Fitting a nanobody to a DUF6894 family protein

How does a binder grip a surface where oily and charged groups lie side by side? This site, on a DUF6894 family protein from Hyphomicrobiales, mixes nonpolar side chains with aspartates, arginines and serines. Covering the former is favorable, but polar groups that lose their water need new partners.

The target sequence: MSRYFFNMVDGISISDPEGREFAGDLDGLRVEAIKDARQLISDAARSGSDISDRRFEICDEQGRLVLIVNFTEALDPEPQRPAVAAVHRR

The starting nanobody: QVQLQESGGGLVQAGGSLRLSCTASGRSYVLDSTGWFRQAPGKEREFVATVRTSDGSTDYADSVKGRFTISRDNAKNTVYLQMNSLKPEDTAVYYCAALLDEYSRDPKRYNYWGQGTQVTVSS

The two are predicted to dock like this:
Amino acid sequence: MSRYFFNMVDGISISDPEGREFAGDLDGLRVEAIKDARQLISDAARSGSDISDRRFEICDEQGRLVLIVNFTEALDPEPQRPAVAAVHRR
Amino acid sequence: QVQLQESGGGLVQAGGSLRLSCTASGRSYVLDSTGWFRQAPGKEREFVATVRTSDGSTDYADSVKGRFTISRDNAKNTVYLQMNSLKPEDTAVYYCAALLDEYSRDPKRYNYWGQGTQVTVSS
């Protein structure tokens, strides 16, 4: 369990003051960040604004950059799973 | 995941002063502007004042210029509306509202709202 700071870049860097506890790996952290970005883009779109040029620069408790998520990544259709005839729900 | 909470409303005599607070929580650092709207009984919600996080710029409705001051305390993630020289016409429910990008005087553009706080100015 570690705390991560989802700093946002919108021309300048804006620090996440509280951070978020997260127990997963970096793949899971990326999924979390994409969900957050998608929600913000949706809210902005309902207000008539486009914030897709923002990004998260996620840092650990030591201030080290561990992940970058561009908001445009949340706009891409989920990559079509290549020819996976999986019967899995989602 | 942005939550806004107003406080500081109440009953005050004309000529008096009142200070409203709007505290933002959750992922509130993503907001570009925070401001105040008000709605009197039987009237439409109207713009009062706004402040932008990025450069601290402010905007005021003509009816409140010189009497109201909006300010932001970044350390407390709180926006204040100092209301001086209050008039009975200022009686309304005051709402804190916020936008992710830019600002607007049009309340229909806003997706993040507080629950409102009543201000009543008696003559």

Numbering runs sequentially along each chain, not by an antibody scheme. All structures and effects on binding here are computed predictions, not measurements.

Initially, the binder's CDR1 loop meets the target through Arg27, Tyr29 and Val30, and its CDR3 through Leu100, Asp101, Arg109, Asn111 and Tyr112. Each round is compared with the reference, the best design so far.

Round 1 makes D32N in CDR1, and predicted affinity is maintained. Neither the acid nor the amide has a steady target partner. Elsewhere, the binder's Tyr29 gains packing on target Phe6, Arg109 hydrogen-bonds to target Ser49, and Asp101 is no longer close to the like charge of target Asp10. These shifts bring no clear benefit, so the reference stays.

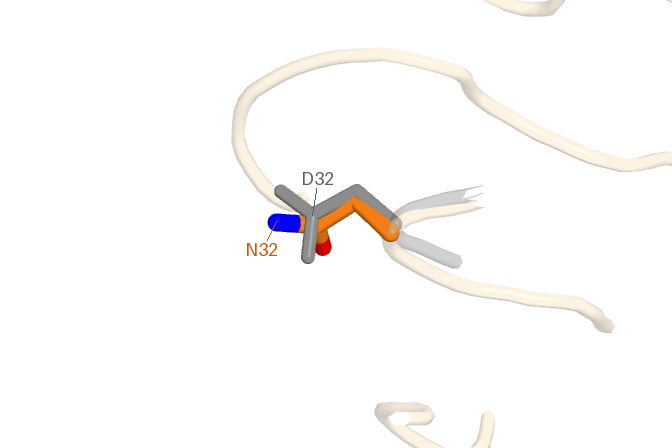
D32N is shown with no target residue near enough to draw; close-ups color old side chains gray, new ones orange and target residues blue. Here and below, any dashes link polar atoms that lie close in one sampled model; the text goes by what most predictions agree on, which may be fewer bonds.

Where Y29L is made, in round 2, predicted affinity slips. The binder's Tyr29 packs against target Ile14, Asp16 and Pro17 and hydrogen-bonds to the backbone of Phe6. The variant cannot be placed reliably, so its contacts are unknown. Leucine is nonpolar but has neither ring nor hydroxyl, which suggests that greasiness alone is insufficient here.

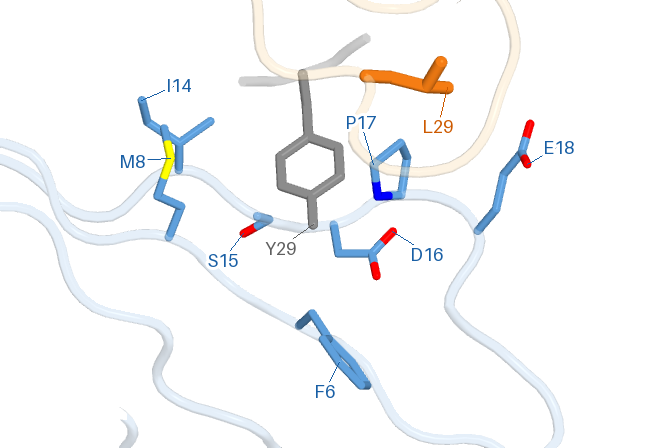
Y29L is laid onto the earlier pose, near target Phe6, Ile14, Asp16 and Pro17.

If the binder takes on D32E and R109D, in round 3, its engagement is predicted to be impaired. Binder Asp32 has no steady contact, whereas Arg109 hydrogen-bonds with target Ser47 through backbone groups. No dependable pose emerges. Reversing a charge beside an acid-rich site may be costly, but the swaps cannot be separated.

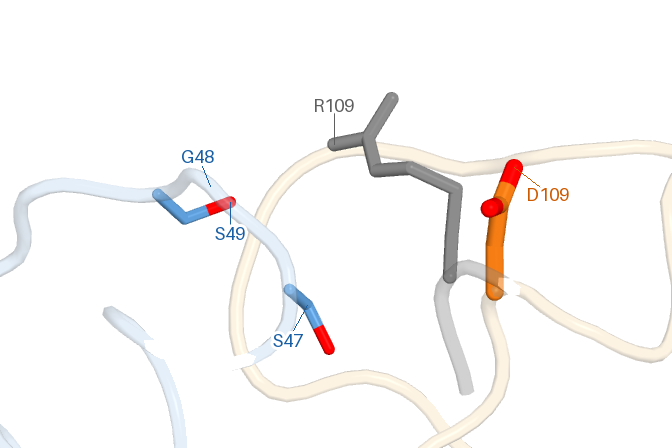
R109D is shown with target Ser47, Gly48 and Ser49.

In round 4, V30Q with L100N seems to diminish predicted affinity greatly. The binder's Val30 rests on target Met8 and Leu40, and Leu100 on Leu40, Asp43 and Ala44; both use their backbones to hydrogen-bond to Arg54. The variant's placement is uncertain, but polar amides plausibly make poor covers for this largely nonpolar patch.

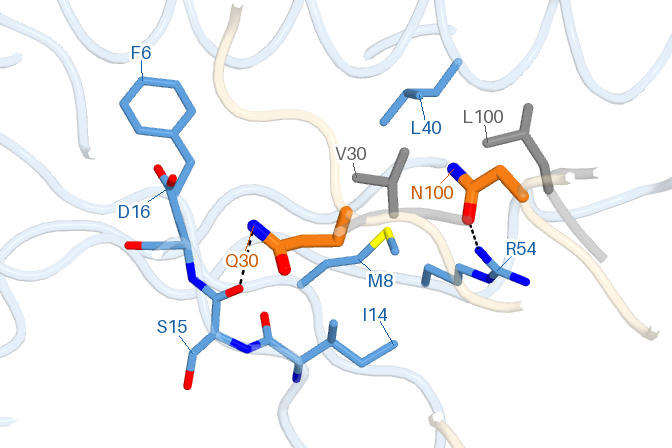
V30Q and L100N are shown with target Met8, Leu40 and Arg54.

After D101F, in round 5, the binder is expected to hold on more loosely than the reference. Binder Asp101 packs on target Ile51 but lies near the like-charged Asp10. Phenylalanine removes that charge, yet yields no trustworthy pose. Perhaps its ring is too bulky for this partly polar corner.

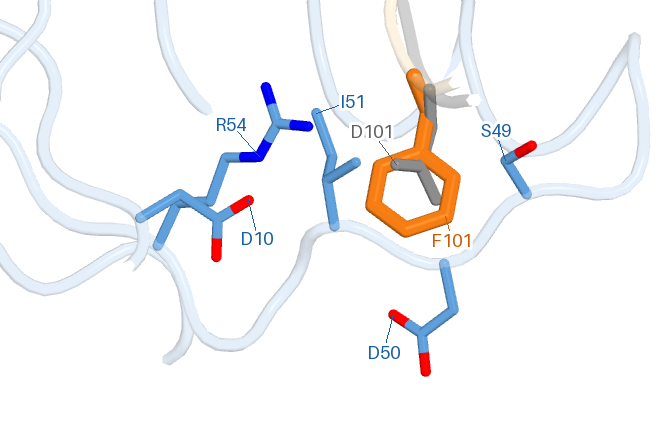
D101F is shown with target Asp10, Ser49, Ile51 and Arg54.

Round 6 pairs Y29E with R109H, and the modelled hold is far looser than the reference's. The swaps replace the ring lying on target Ile14 and Pro17 and the arginine bonded to target Ser47. New contacts cannot be assigned. A carboxylate could be unwelcome beside target Asp16, though the histidine may also contribute.

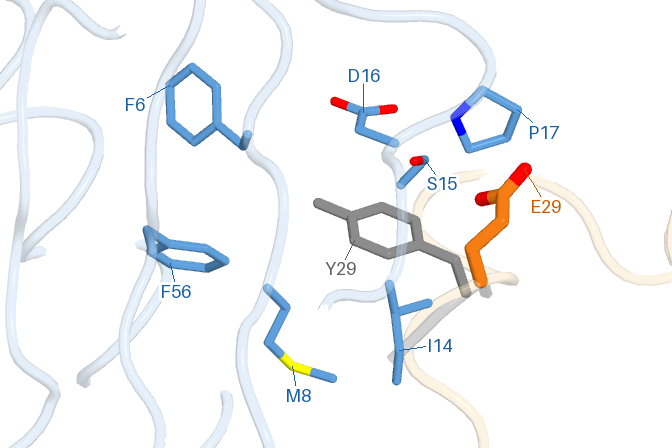
Y29E is laid onto the earlier pose, near target Phe6, Ile14, Asp16 and Pro17.

Following R109Q and N111G, in round 7, predicted affinity decreases. Both original binder residues hydrogen-bond to target Ser47, and Asn111 also bonds to the backbone of Asp43. The variant has no well-defined pose. Glycine lacks the amide and glutamine the charge, so the pair may unsettle this polar network.

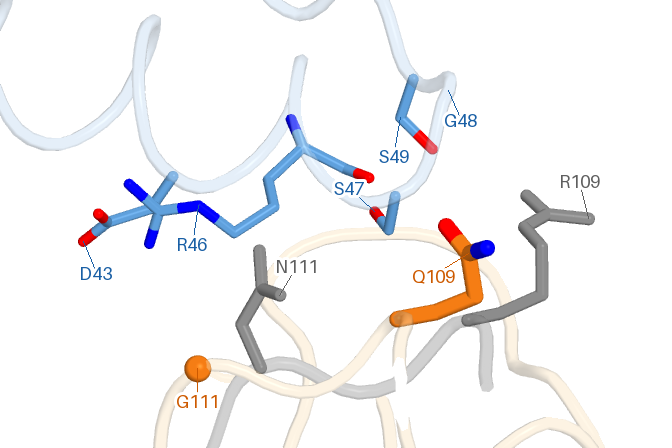
R109Q and N111G are shown with target Asp43, Ser47 and Gly48.

Where L100R is made, in round 8, computed affinity falls steeply. Arginine might in principle pair with target Asp43, but no credible pose supports that. The original leucine also covers target Leu40 and Ala44, and a long, charged side chain probably fits poorly against that helix face.

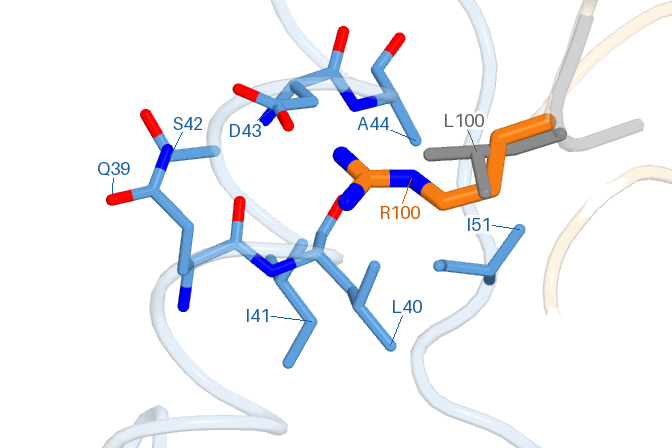
L100R is laid onto the earlier pose, near target Leu40, Asp43 and Ala44.

If the binder takes on D32N and L99K, in round 9, its engagement is predicted to be enhanced. Binder Asn32 still lacks a steady partner, and position 99 goes from grazing target Ser47 to grazing Ser49. Binder Asp101 gains a hydrogen bond to Ser49, leaving target Ile51 and the repulsive Asp10, while Val30 loses its backbone bond to target Arg54.

Since D32N alone makes little difference, the gain probably needs Lys99, alone or with Asn32. Its charge may suit the acidic surroundings. Both swaps enter the reference.

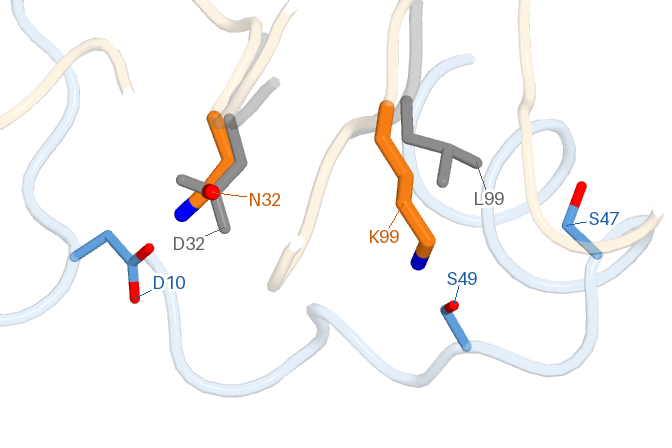
D32N and L99K are shown with target Asp10, Ser47 and Ser49.

In round 10, Y29I with L100Y seems to diminish predicted affinity sharply. Isoleucine cannot supply the tyrosine's hydroxyl near target Phe6, while a tyrosine may crowd target Asp43 and Ala44, where leucine fits. With no reliable pose, either explanation remains open.

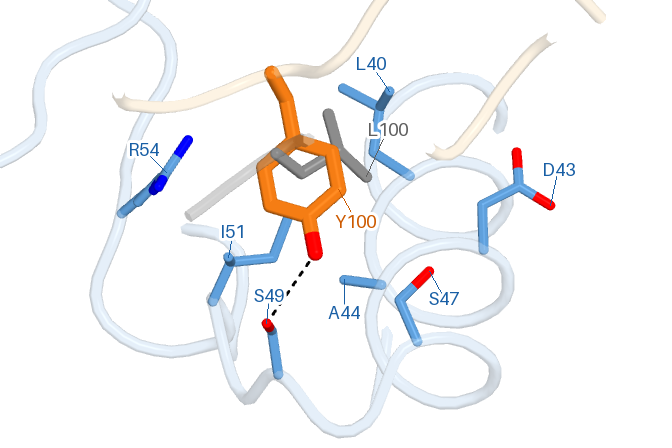
L100Y is shown with target Leu40, Asp43 and Ala44.

After E102G, in round 11, the binder is predicted to hold on far more tightly than the reference. Neither residue at this CDR3 position contacts the target steadily, but other contacts change. Binder Val30 regains its backbone bond to target Arg54, Asn32 hydrogen-bonds to target Asp10, and Asp101 now packs on target Ser49 instead of bonding to it. Glycine may let the loop settle, or losing an acid may ease repulsion. This becomes the reference.

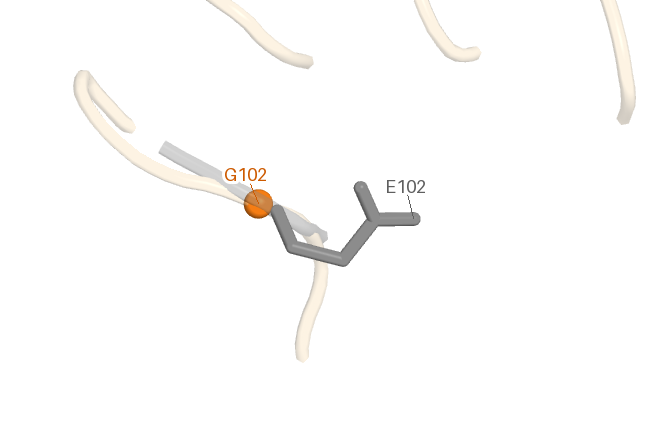
E102G is shown with no target residue near enough to draw.

Round 12 combines V30D and K108F, and the predicted hold is much looser than the reference's. Binder Lys108 only brushes target Ser47, whereas Val30 covers target Met8 and Leu40. The variant's position is unresolved. Burying an acid against those nonpolar residues is the likelier cost, although it is not tested alone.

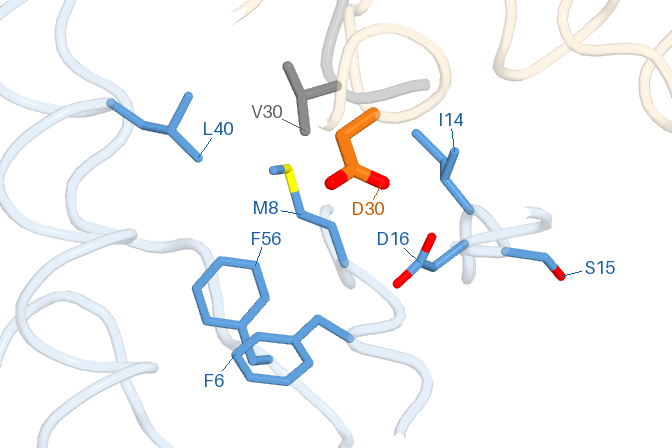
V30D is shown with target Phe6, Met8, Ile14 and Leu40.

Following Y29T and R109I, in round 13, computed affinity decreases greatly. Binder Thr29 still touches target Ile14 and Asp16, but loses Pro17 and the bond to Phe6. Ile109 merely skims target Ser47, without the arginine's bond to its backbone. Binder Asn32 switches from target Asp10 to Arg54, and Thr53 gains packing on target Ile14. These additions apparently cannot repay the losses.

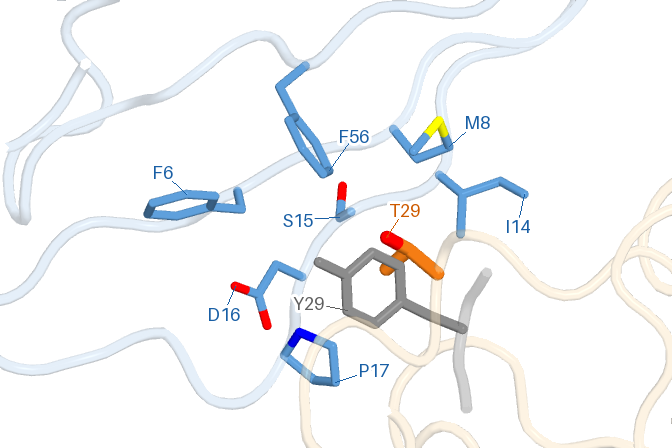
Y29T is shown with target Phe6, Ile14, Asp16 and Pro17.

Where S28T and K108G are made, in round 14, predicted affinity climbs. Binder position 28 has no steady contact before or after, and position 108 stays in marginal contact with target Ser47. Binder Tyr29, however, adds packing on target Met8. A subtle change in loop shape could be responsible, though neither swap can take sole credit. Both join the reference.

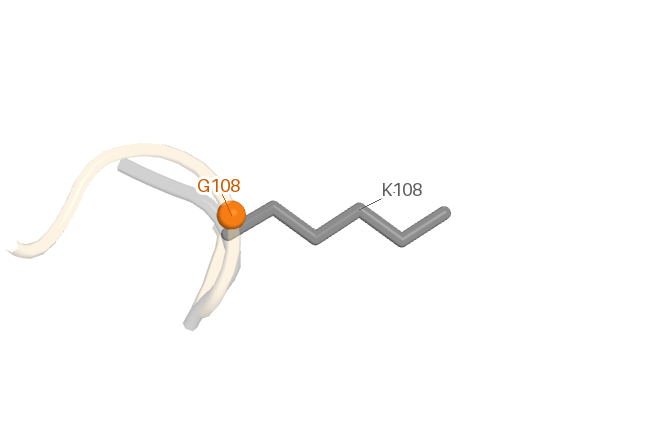
K108G is shown with no target residue near enough to draw.

If the binder takes on L100S and Y112K, in round 15, its engagement is expected to be severely impaired. Binder Leu100 lies against target Asp43 and Ala44, and Tyr112 both packs on and hydrogen-bonds to Asp43. No convincing pose results. Small serine and flexible lysine probably cover this helix poorly, even with a positive charge on offer.

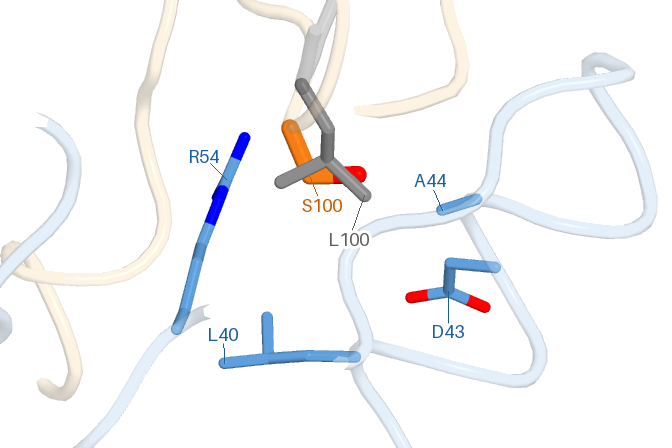
L100S is shown with target Leu40, Asp43, Ala44 and Arg54.

In round 16, R27Y with Y110I seems to diminish predicted affinity greatly. Binder Arg27 packs on and forms a salt bridge with target Asp36, despite the nearby positive Arg20. Tyr27 hydrogen-bonds to both and packs on Asp36 and Phe56, while position 110 touches target Ser47 only lightly either way. These contacts do not readily explain the drop; the lost salt bridge may matter, or Tyr110 may support CDR3.

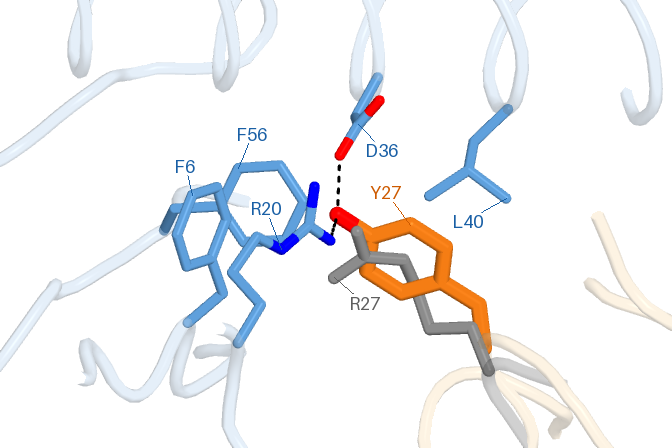
R27Y is shown with target Arg20, Asp36 and Phe56.

The best design is therefore that of round 14, carrying S28T, D32N, L99K, E102G and K108G. It is predicted to bind far better than the start, with a confidently modelled interface. In that model, binder Lys99 hydrogen-bonds to target Ser49, and framework Gln1 packs on target Gln39 and Leu40.

Its sequence: QVQLQESGGGLVQAGGSLRLSCTASGRTYVLNSTGWFRQAPGKEREFVATVRTSDGSTDYADSVKGRFTISRDNAKNTVYLQMNSLKPEDTAVYYCAAKLDGYSRDPGRYNYWGQGTQVTVSS

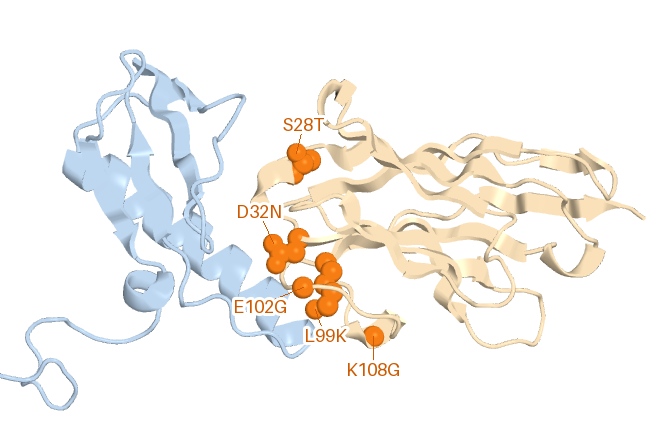
The whole final complex shows the target in pale blue, the binder in pale orange and side chains changed from the start as orange spheres.

What does this target want? The predictions favor tyrosine at binder position 29, spanning target Met8, Ile14, Asp16 and Pro17 and bonding to the Phe6 backbone. They favor modest nonpolar side chains at 30 and 100, with valine over target Met8 and Leu40, leucine over Asp43 and Ala44, and both backbones reaching Arg54.

Around this core, they favor keeping binder Arg27 opposite target Asp36, Asp101 beside Ser49 and Ile51, and Arg109, Asn111 and Tyr112 along Asp43 and Ser47, though much of that evidence comes from paired swaps. The predicted gains come from positions that initially make little or no contact, most clearly glycine in place of the acid at 102. They argue against replacing Tyr29 with a smaller side chain, putting polar or charged groups at 30 or 100, and placing phenylalanine at 101.